Substitutions in a minibinder directed against a DNA-binding protein

The target was a DNA-binding protein, or possibly one domain of it, with the sequence: MAEYGEWNRKGASLSDVTAKKEYGVDREFIIKGINAGKLEFREGSIYGNPYIKVLRRQLEEYIAEELGKEYLNKAKNRTELRKIKKEIAEVECRLASLKLEKTALERLLEK

The starting design was a minibinder of 67 residues: SSPEEILEEIRFDVYEMLVPEGPLSKKQVAMLRMYFPILQTDEFKHRPLGRNLFNMVRHALEDYENQ

Predicted complex (target, then binder):
């Protein structure tokens, strides 16, 4: 069951779309967990497009039970790698932009 | 990557930006503006997911511009 205030904590919940990306589980898997009483949920809609939110802690526990701890750890590592790669690309883009600004200012300060 | 795979990646990005329902950052708005014309190409606009994502992106940009 949810801990006191858990739904309101930053990062404590995720949509079924995010769950697919981060853990490789689909909506049917999530619905099975809800029907088994293993996952609490909230429903939402974005411009008429429904989604299901669940608690990350409960989802990870359910994944570990159904698919194994090794599966869960591999999914979490893959997600962390993806996030790191995205952050590296963003930093590289910002670095390139800063180098252009540096060169432009250096030219302005020359003779 | 197939059109379906590309649309699923766009779907993930769009949901990640919109499900929190907070104010969109300038970076997020720029990404939505980039997706807008992509989703109107013949490759994507005739697919149900493509049409759905286009409508979501359009509504999100309209709401941003009306704030």

All structures and changes in binding described here were computed predictions, and none was measured.

Candidate 1. For E to F at position 21 together with D to I at position 63, predicted binding suffered greatly. In the starting design, the binder's loop residue E21 lay against target I46 and hydrogen-bonded to target Y51, while D63, in helix 3, touched and hydrogen-bonded to target Y47. The candidate could not be placed reliably on the target, so its contacts were unknown. Neither new side chain could form hydrogen bonds, which may have contributed. The starting design was retained.

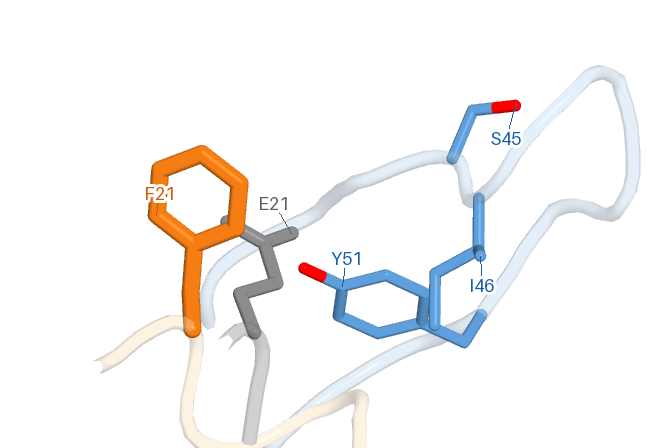
E to F at binder position 21, with the old side chain in gray, the new one in orange and target S45, I46 and Y51 in blue. Dashes in these pictures mark polar contacts in a single prediction; a bond that most other predictions lack is treated as absent in the text.

Candidate 2. Carrying M to I at position 56, the binder was predicted to attach to the target more firmly. M56, in helix 3, had rested against target I46 and N49, whereas the shorter, branched I56 reached only N49. Binder Y15 gained contact with target I46, while binder L18 and E21 lost their packing against target Y47 and I46, respectively. The neighbouring side chains may have settled into a better fit, but the contacts did not clearly explain the gain. This became the best design so far.

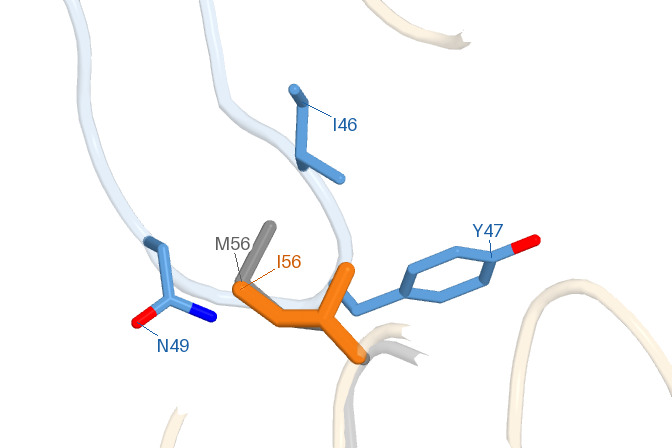
M to I at binder position 56, with target I46, Y47 and N49.

Candidate 3. The substitution A to Y at position 60 was of note for impairing predicted binding. The methyl group of A60, in helix 3, had sat against target Y47, and no dependable model of the complex emerged with Y60. A large aromatic ring probably lacked room so close to the target's own ring. A60 was kept.

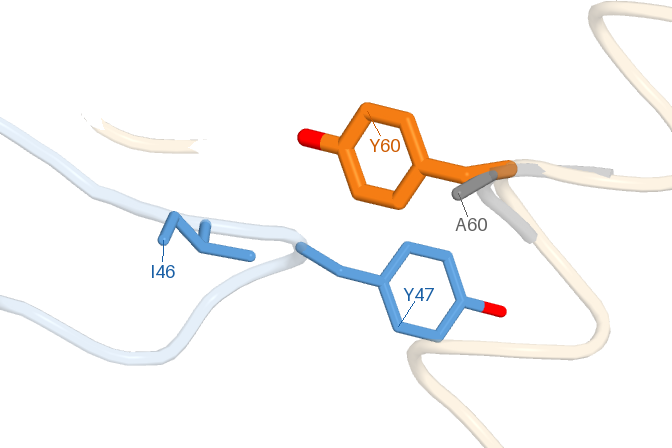
A to Y at binder position 60, with target I46 and Y47.

Candidate 4. Once E to Q at position 16 was introduced, the design became a weaker binder in the prediction. Both side chains hydrogen-bonded from helix 1 to target T18, so the direct contacts did not account for the difference. Glutamine is close to glutamate in shape but is neutral, which suggested that a negative charge was useful here, perhaps through attraction to the nearby target K21. The substitution was dropped.

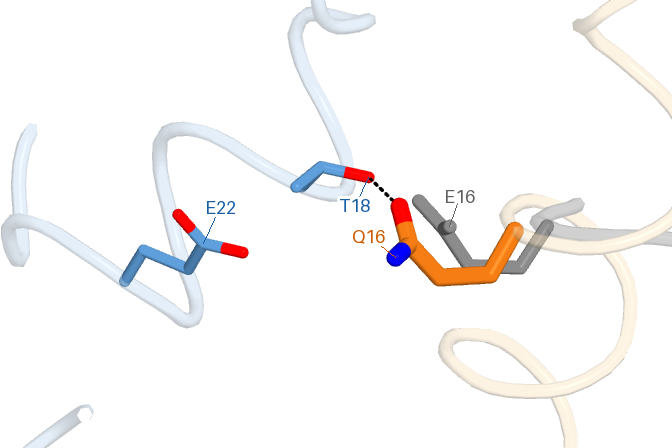
E to Q at binder position 16, with target T18 and E22.

Candidate 5. The variant with F to Q at position 12 and D to I at position 63, modelled in complex with the target, appeared to be a weaker binder. In helix 1, F12 had lain against target T18 and K21, and Q12 lay against V17 and K21 instead. I63 still touched target Y47 but lacked the hydrogen bond made by aspartate. Target K21 exchanged its salt bridge with binder E9 for bridges with binder D13 and E16, which in turn gave up a salt bridge to target K86 and a hydrogen bond to target T18, respectively. Binder Y15 gained contact with target Y51. The cost could not be assigned to either substitution, and neither was adopted from this candidate.

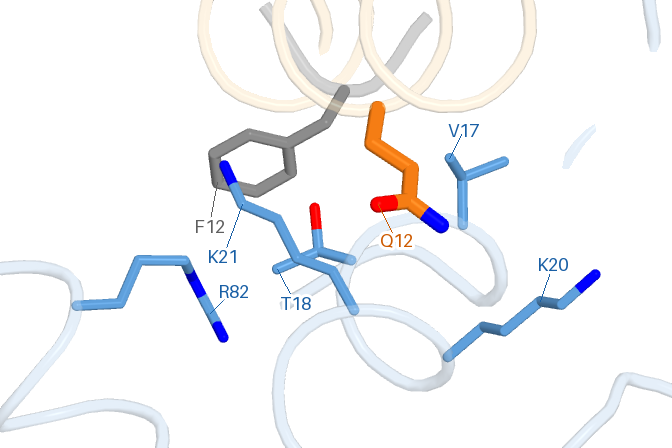
F to Q at binder position 12, with target V17, T18, K20, K21 and R82.

Candidate 6. In the case of R to N at position 11 with F to I at position 12, computed binding declined. The long side chain of R11 had packed against target V17, which the shorter N11 only grazed. I12 contacted target V17 and K21 in place of T18 and K21. Binder E16 lost its hydrogen bond to target T18, although binder I56 gained contact with target I46. Shorter reach at position 11 was a plausible cause, but could not be separated from the loss of the ring at position 12. Both substitutions were discarded.

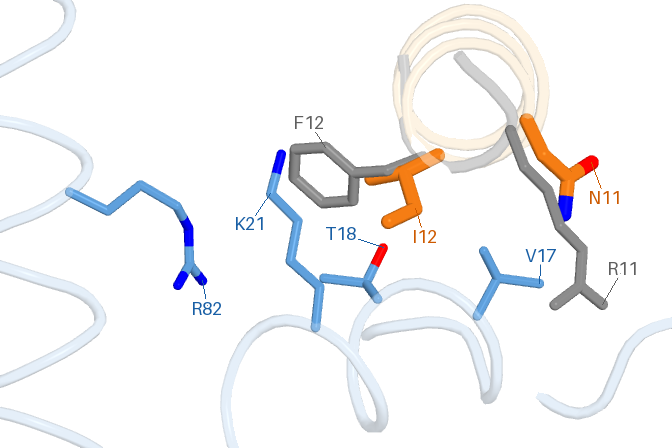
R to N at binder position 11 and F to I at position 12, with target V17, T18, K21 and R82.

Candidate 7. Bearing F to Q at position 12 and H to R at position 59, the binder was expected to hold the target more firmly. Like H59 before it, R59 packed from helix 3 against target Y47, but the longer side chain also hydrogen-bonded to that residue's backbone. Q12 again contacted target V17 and K21 rather than T18 and K21. Binder E8 came to rest against target K20, and binder E16 replaced E9 in the salt bridge with target K21. The links from binder D13 to target K86 and from binder E16 to target T18 were lost. Candidate 5 shared Q12, so the differing outcomes pointed to the accompanying substitutions, although R59 was never tested alone. With both changes, this became the best design so far.

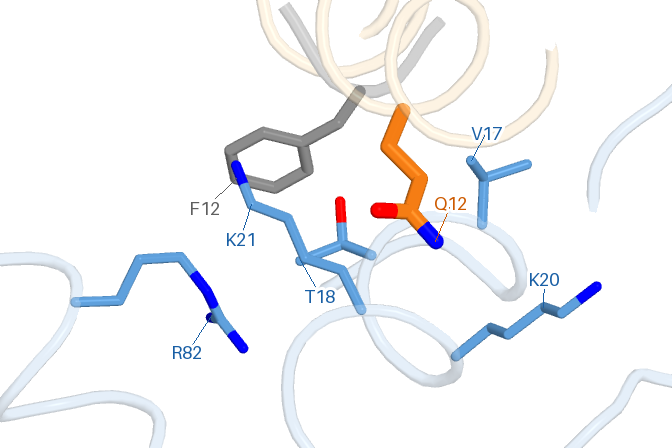
F to Q at binder position 12, shown beside target V17, T18, K20, K21 and R82.

Candidate 8. The reversion I to M at position 56 was of interest because it left predicted binding about the same. Either side chain lay against target N49. Binder L18 regained contact with target Y47, while binder Y15 left target I46 and binder R59 lost its hydrogen bond to the Y47 backbone. These changes may have offset one another, and the earlier advantage of isoleucine seemed to depend on the surrounding sequence. I56 stayed.

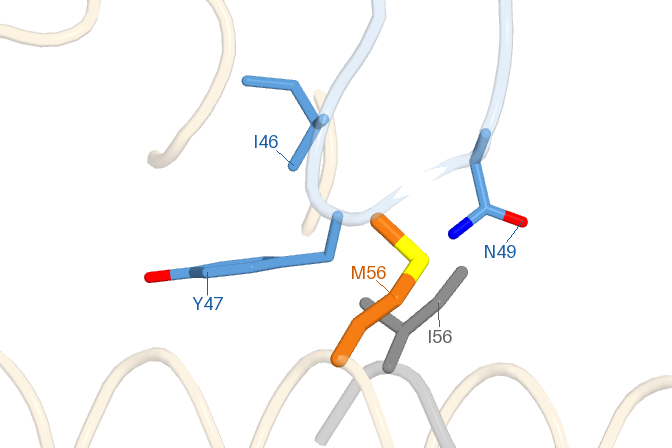
I to M at binder position 56, with target I46, Y47 and N49.

Candidate 9. Once E to W at position 8 and E to Y at position 21 were introduced, the design became a far weaker predicted binder. E8, in helix 1, had packed against target K20 and formed a salt bridge with it, while E21 by then only brushed target S45 and Y51. No trustworthy binding arrangement was found for the candidate. Loss of the charge pair was a reasonable explanation, though added bulk in the loop could also have mattered. Neither substitution was kept.

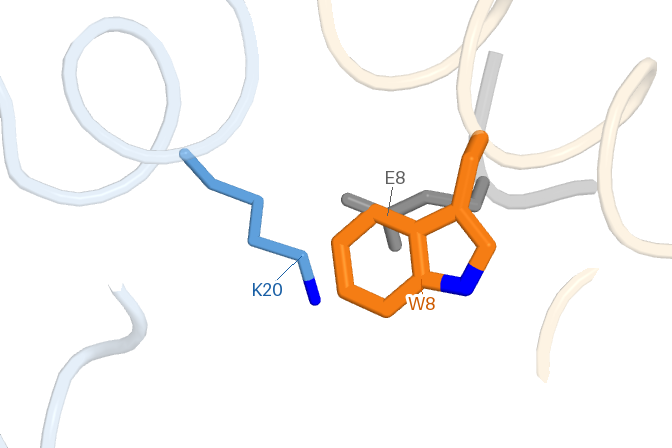
E to W at binder position 8, with target K20.

Candidate 10. Modelled with the target, the variant with R to Y at position 11 and D to M at position 63 seemed a much weaker binder. R11 had touched target V17 while lying near the like charge of target K20, and D63 had packed against and hydrogen-bonded to target Y47. The candidate's placement was too uncertain for new contacts to be read. Any relief of repulsion was apparently outweighed, perhaps by a poorly fitting ring at position 11 or the missing carboxylate at position 63. The pair was set aside.

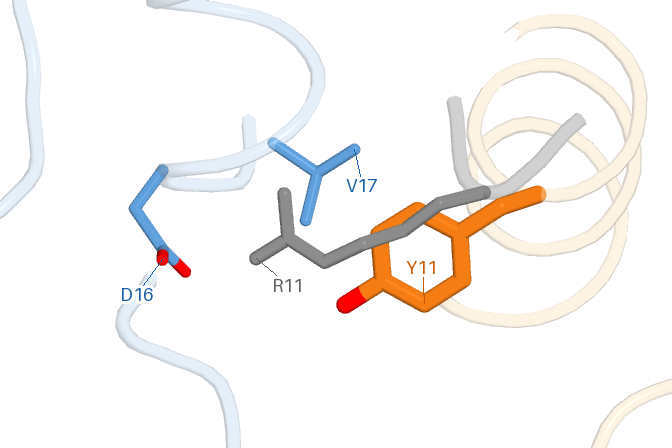
R to Y at binder position 11, with target D16 and V17.

Candidate 11. As for V to N at position 19 with N to K at position 52, predicted binding fell sharply. V19, in helix 1, had nestled among the target's strand residues S15, I46, Y51 and K53, and N52, in helix 3, had hydrogen-bonded to target N49. The new complex could not be modelled with confidence. A polar amide may have been ill suited to the site filled by valine, and lysine may have been too long to preserve the hydrogen bond. Both original residues were retained.

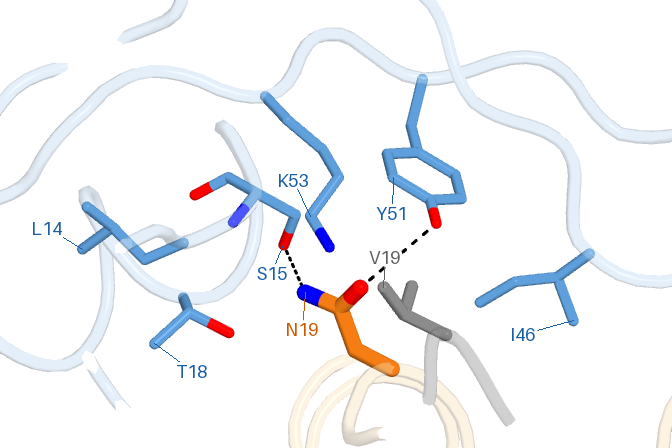
V to N at binder position 19, with target L14, S15, T18, I46, Y51 and K53.

Candidate 12. Carrying E to S at position 8, the binder was predicted to attach far less firmly. The short, neutral serine made no lasting contact, forfeiting both the packing and the salt bridge with target K20. Salt bridges from binder E16 to target K21 and from binder K27 to target E90 also disappeared, while others formed from binder E9 to target K21 and from binder D13 to target K86. Such widespread change from one substitution suggested that E8 helped to set the binder's position. E8 was kept.

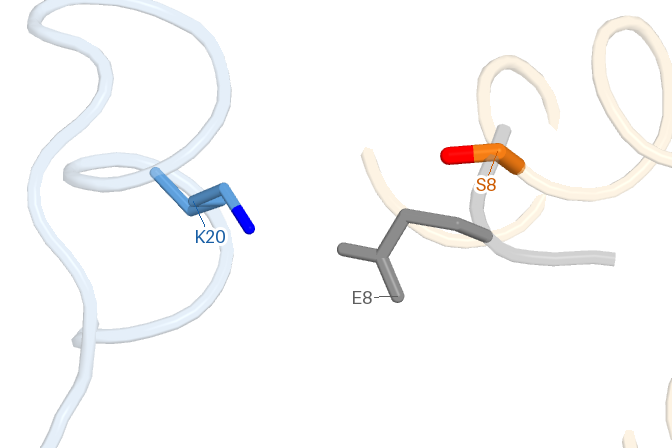
E to S at binder position 8, with target K20.

Candidate 13. E to W at position 8, this time alone, merited attention because it greatly impaired computed binding. Despite its size, W8 scarcely reached target K20 and could not replace the salt bridge. Binder R59 also lost its hydrogen bond to the backbone of target Y47, though candidate 8 had tolerated that loss. Since small and large neutral residues both fared badly, the negative charge was probably what mattered. This substitution alone could also have accounted for the result of candidate 9, and it was rejected.

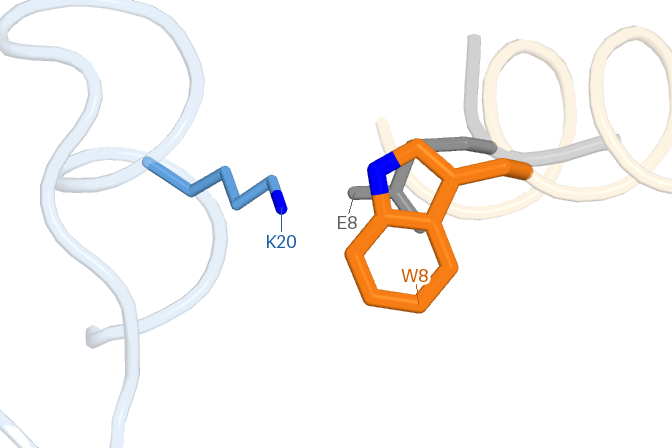
E to W at binder position 8, shown beside target K20.

Candidate 14. Once P to D at position 20 was introduced, the design became a tighter binder in the model. P20, in helix 1, had made no persistent contact. D20 hydrogen-bonded to both the backbone and the side chain of target S15, and it touched and hydrogen-bonded to target T18. The backbone of binder V19 gained a hydrogen bond to target K53, and binder R59 now bonded to target Y47 through its own backbone, replacing its bond to the Y47 backbone. The carboxylate likely suited this cluster of hydroxyl and amide donors, and removing proline may also have freed the local backbone. This became the best design so far.

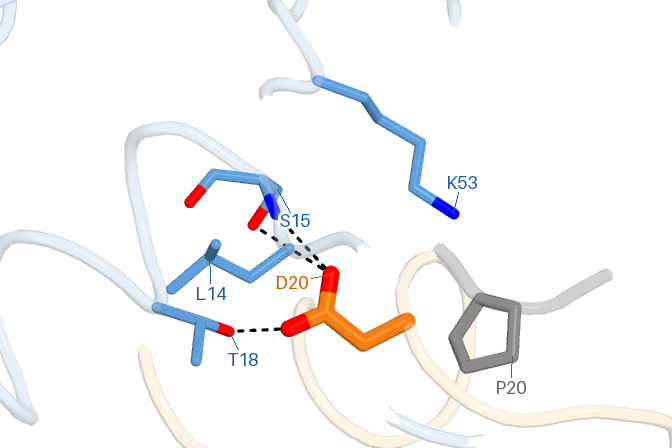
P to D at binder position 20, with the old binder laid onto the new pose and target L14, S15, T18 and K53 drawn.

Candidate 15. The variant with E to S at position 16 and D to H at position 20, modelled in complex with the target, appeared to bind far more weakly. E16 had formed a salt bridge with target K21, albeit near the like charge of target E22, and D20 had bonded to target S15 and T18. Neither replacement held a stable contact. Binder E8 lost its salt bridge with target K20, binder R11 no longer lay near that lysine, and binder V19 traded packing against target I46 for K53. Removing both carboxylates probably loosened the hold of helix 1, though their shares could not be separated. Neither substitution was carried forward.

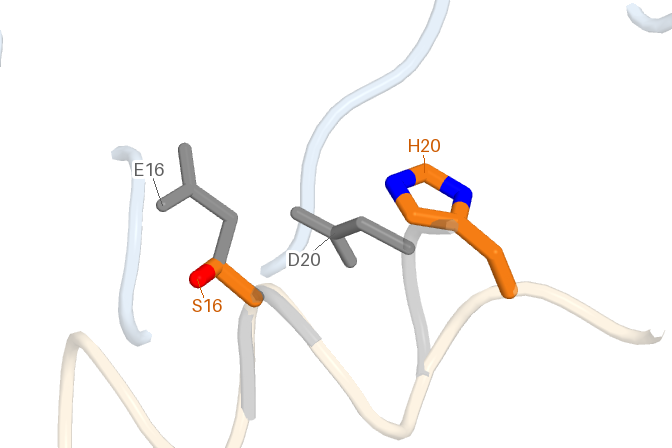
E to S at binder position 16 and D to H at position 20, with the old binder laid onto the new pose and no target residue close enough to be drawn.

Candidate 16. With regard to H to N at position 46, predicted binding was essentially unaffected. Neither residue at this binder loop position made sustained contact with the target, which probably explained the indifference. H46 was retained.

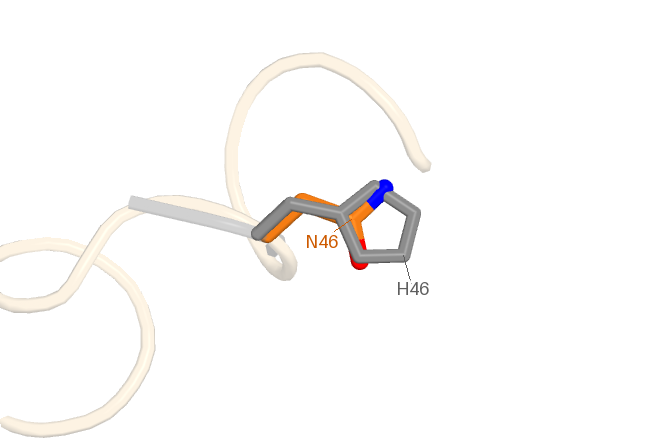
H to N at binder position 46, with no target residue close enough to be drawn.

The best design overall was candidate 14, which was predicted to bind far better than the starting design and had a confidently modelled interface. It carried F to Q at position 12, P to D at position 20, M to I at position 56 and H to R at position 59.

Its sequence was: SSPEEILEEIRQDVYEMLVDEGPLSKKQVAMLRMYFPILQTDEFKHRPLGRNLFNIVRRALEDYENQ

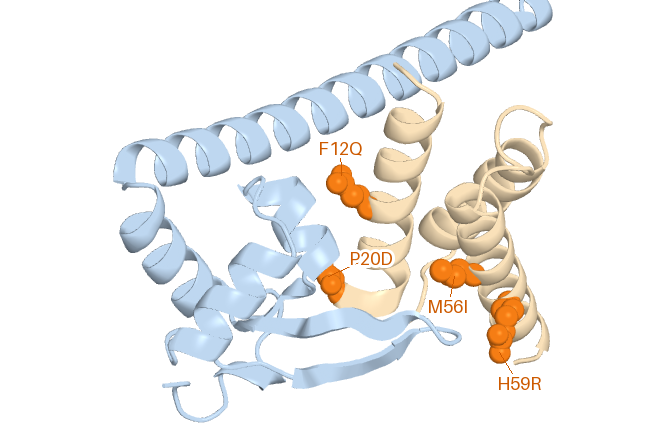
The whole final complex, with the target in pale blue, the binder in pale orange and the side chains that differ from the start as orange spheres.

Taken together, the predictions favored acidic side chains along binder helix 1: E8 paired with target K20, E16 alongside D13 at target K21, and D20 accepting hydrogen bonds from target S15 and T18. Beside these, the best design used Y15, L18 and V19 to provide nonpolar surface against target V17, I46 and Y51, with R11 and Q12 also covering V17. In helix 3, the favored arrangement surrounded target Y47 with a long R59, a small A60 and a hydrogen-bonding D63, and met target N49 with a polar N52 and a hydrophobic residue at position 56, where isoleucine matched or surpassed methionine. The evidence for binder positions 11, 12, 19, 21, 52, 59 and 63 came only from paired substitutions, and positions 13, 15 and 18 were never varied. The predictions disfavored removing the charge at position 8 or 16 and placing a bulky ring at position 60. Less certainly, they also disfavored replacing D20, making position 19 polar or position 63 nonpolar, and putting an aromatic residue at position 21.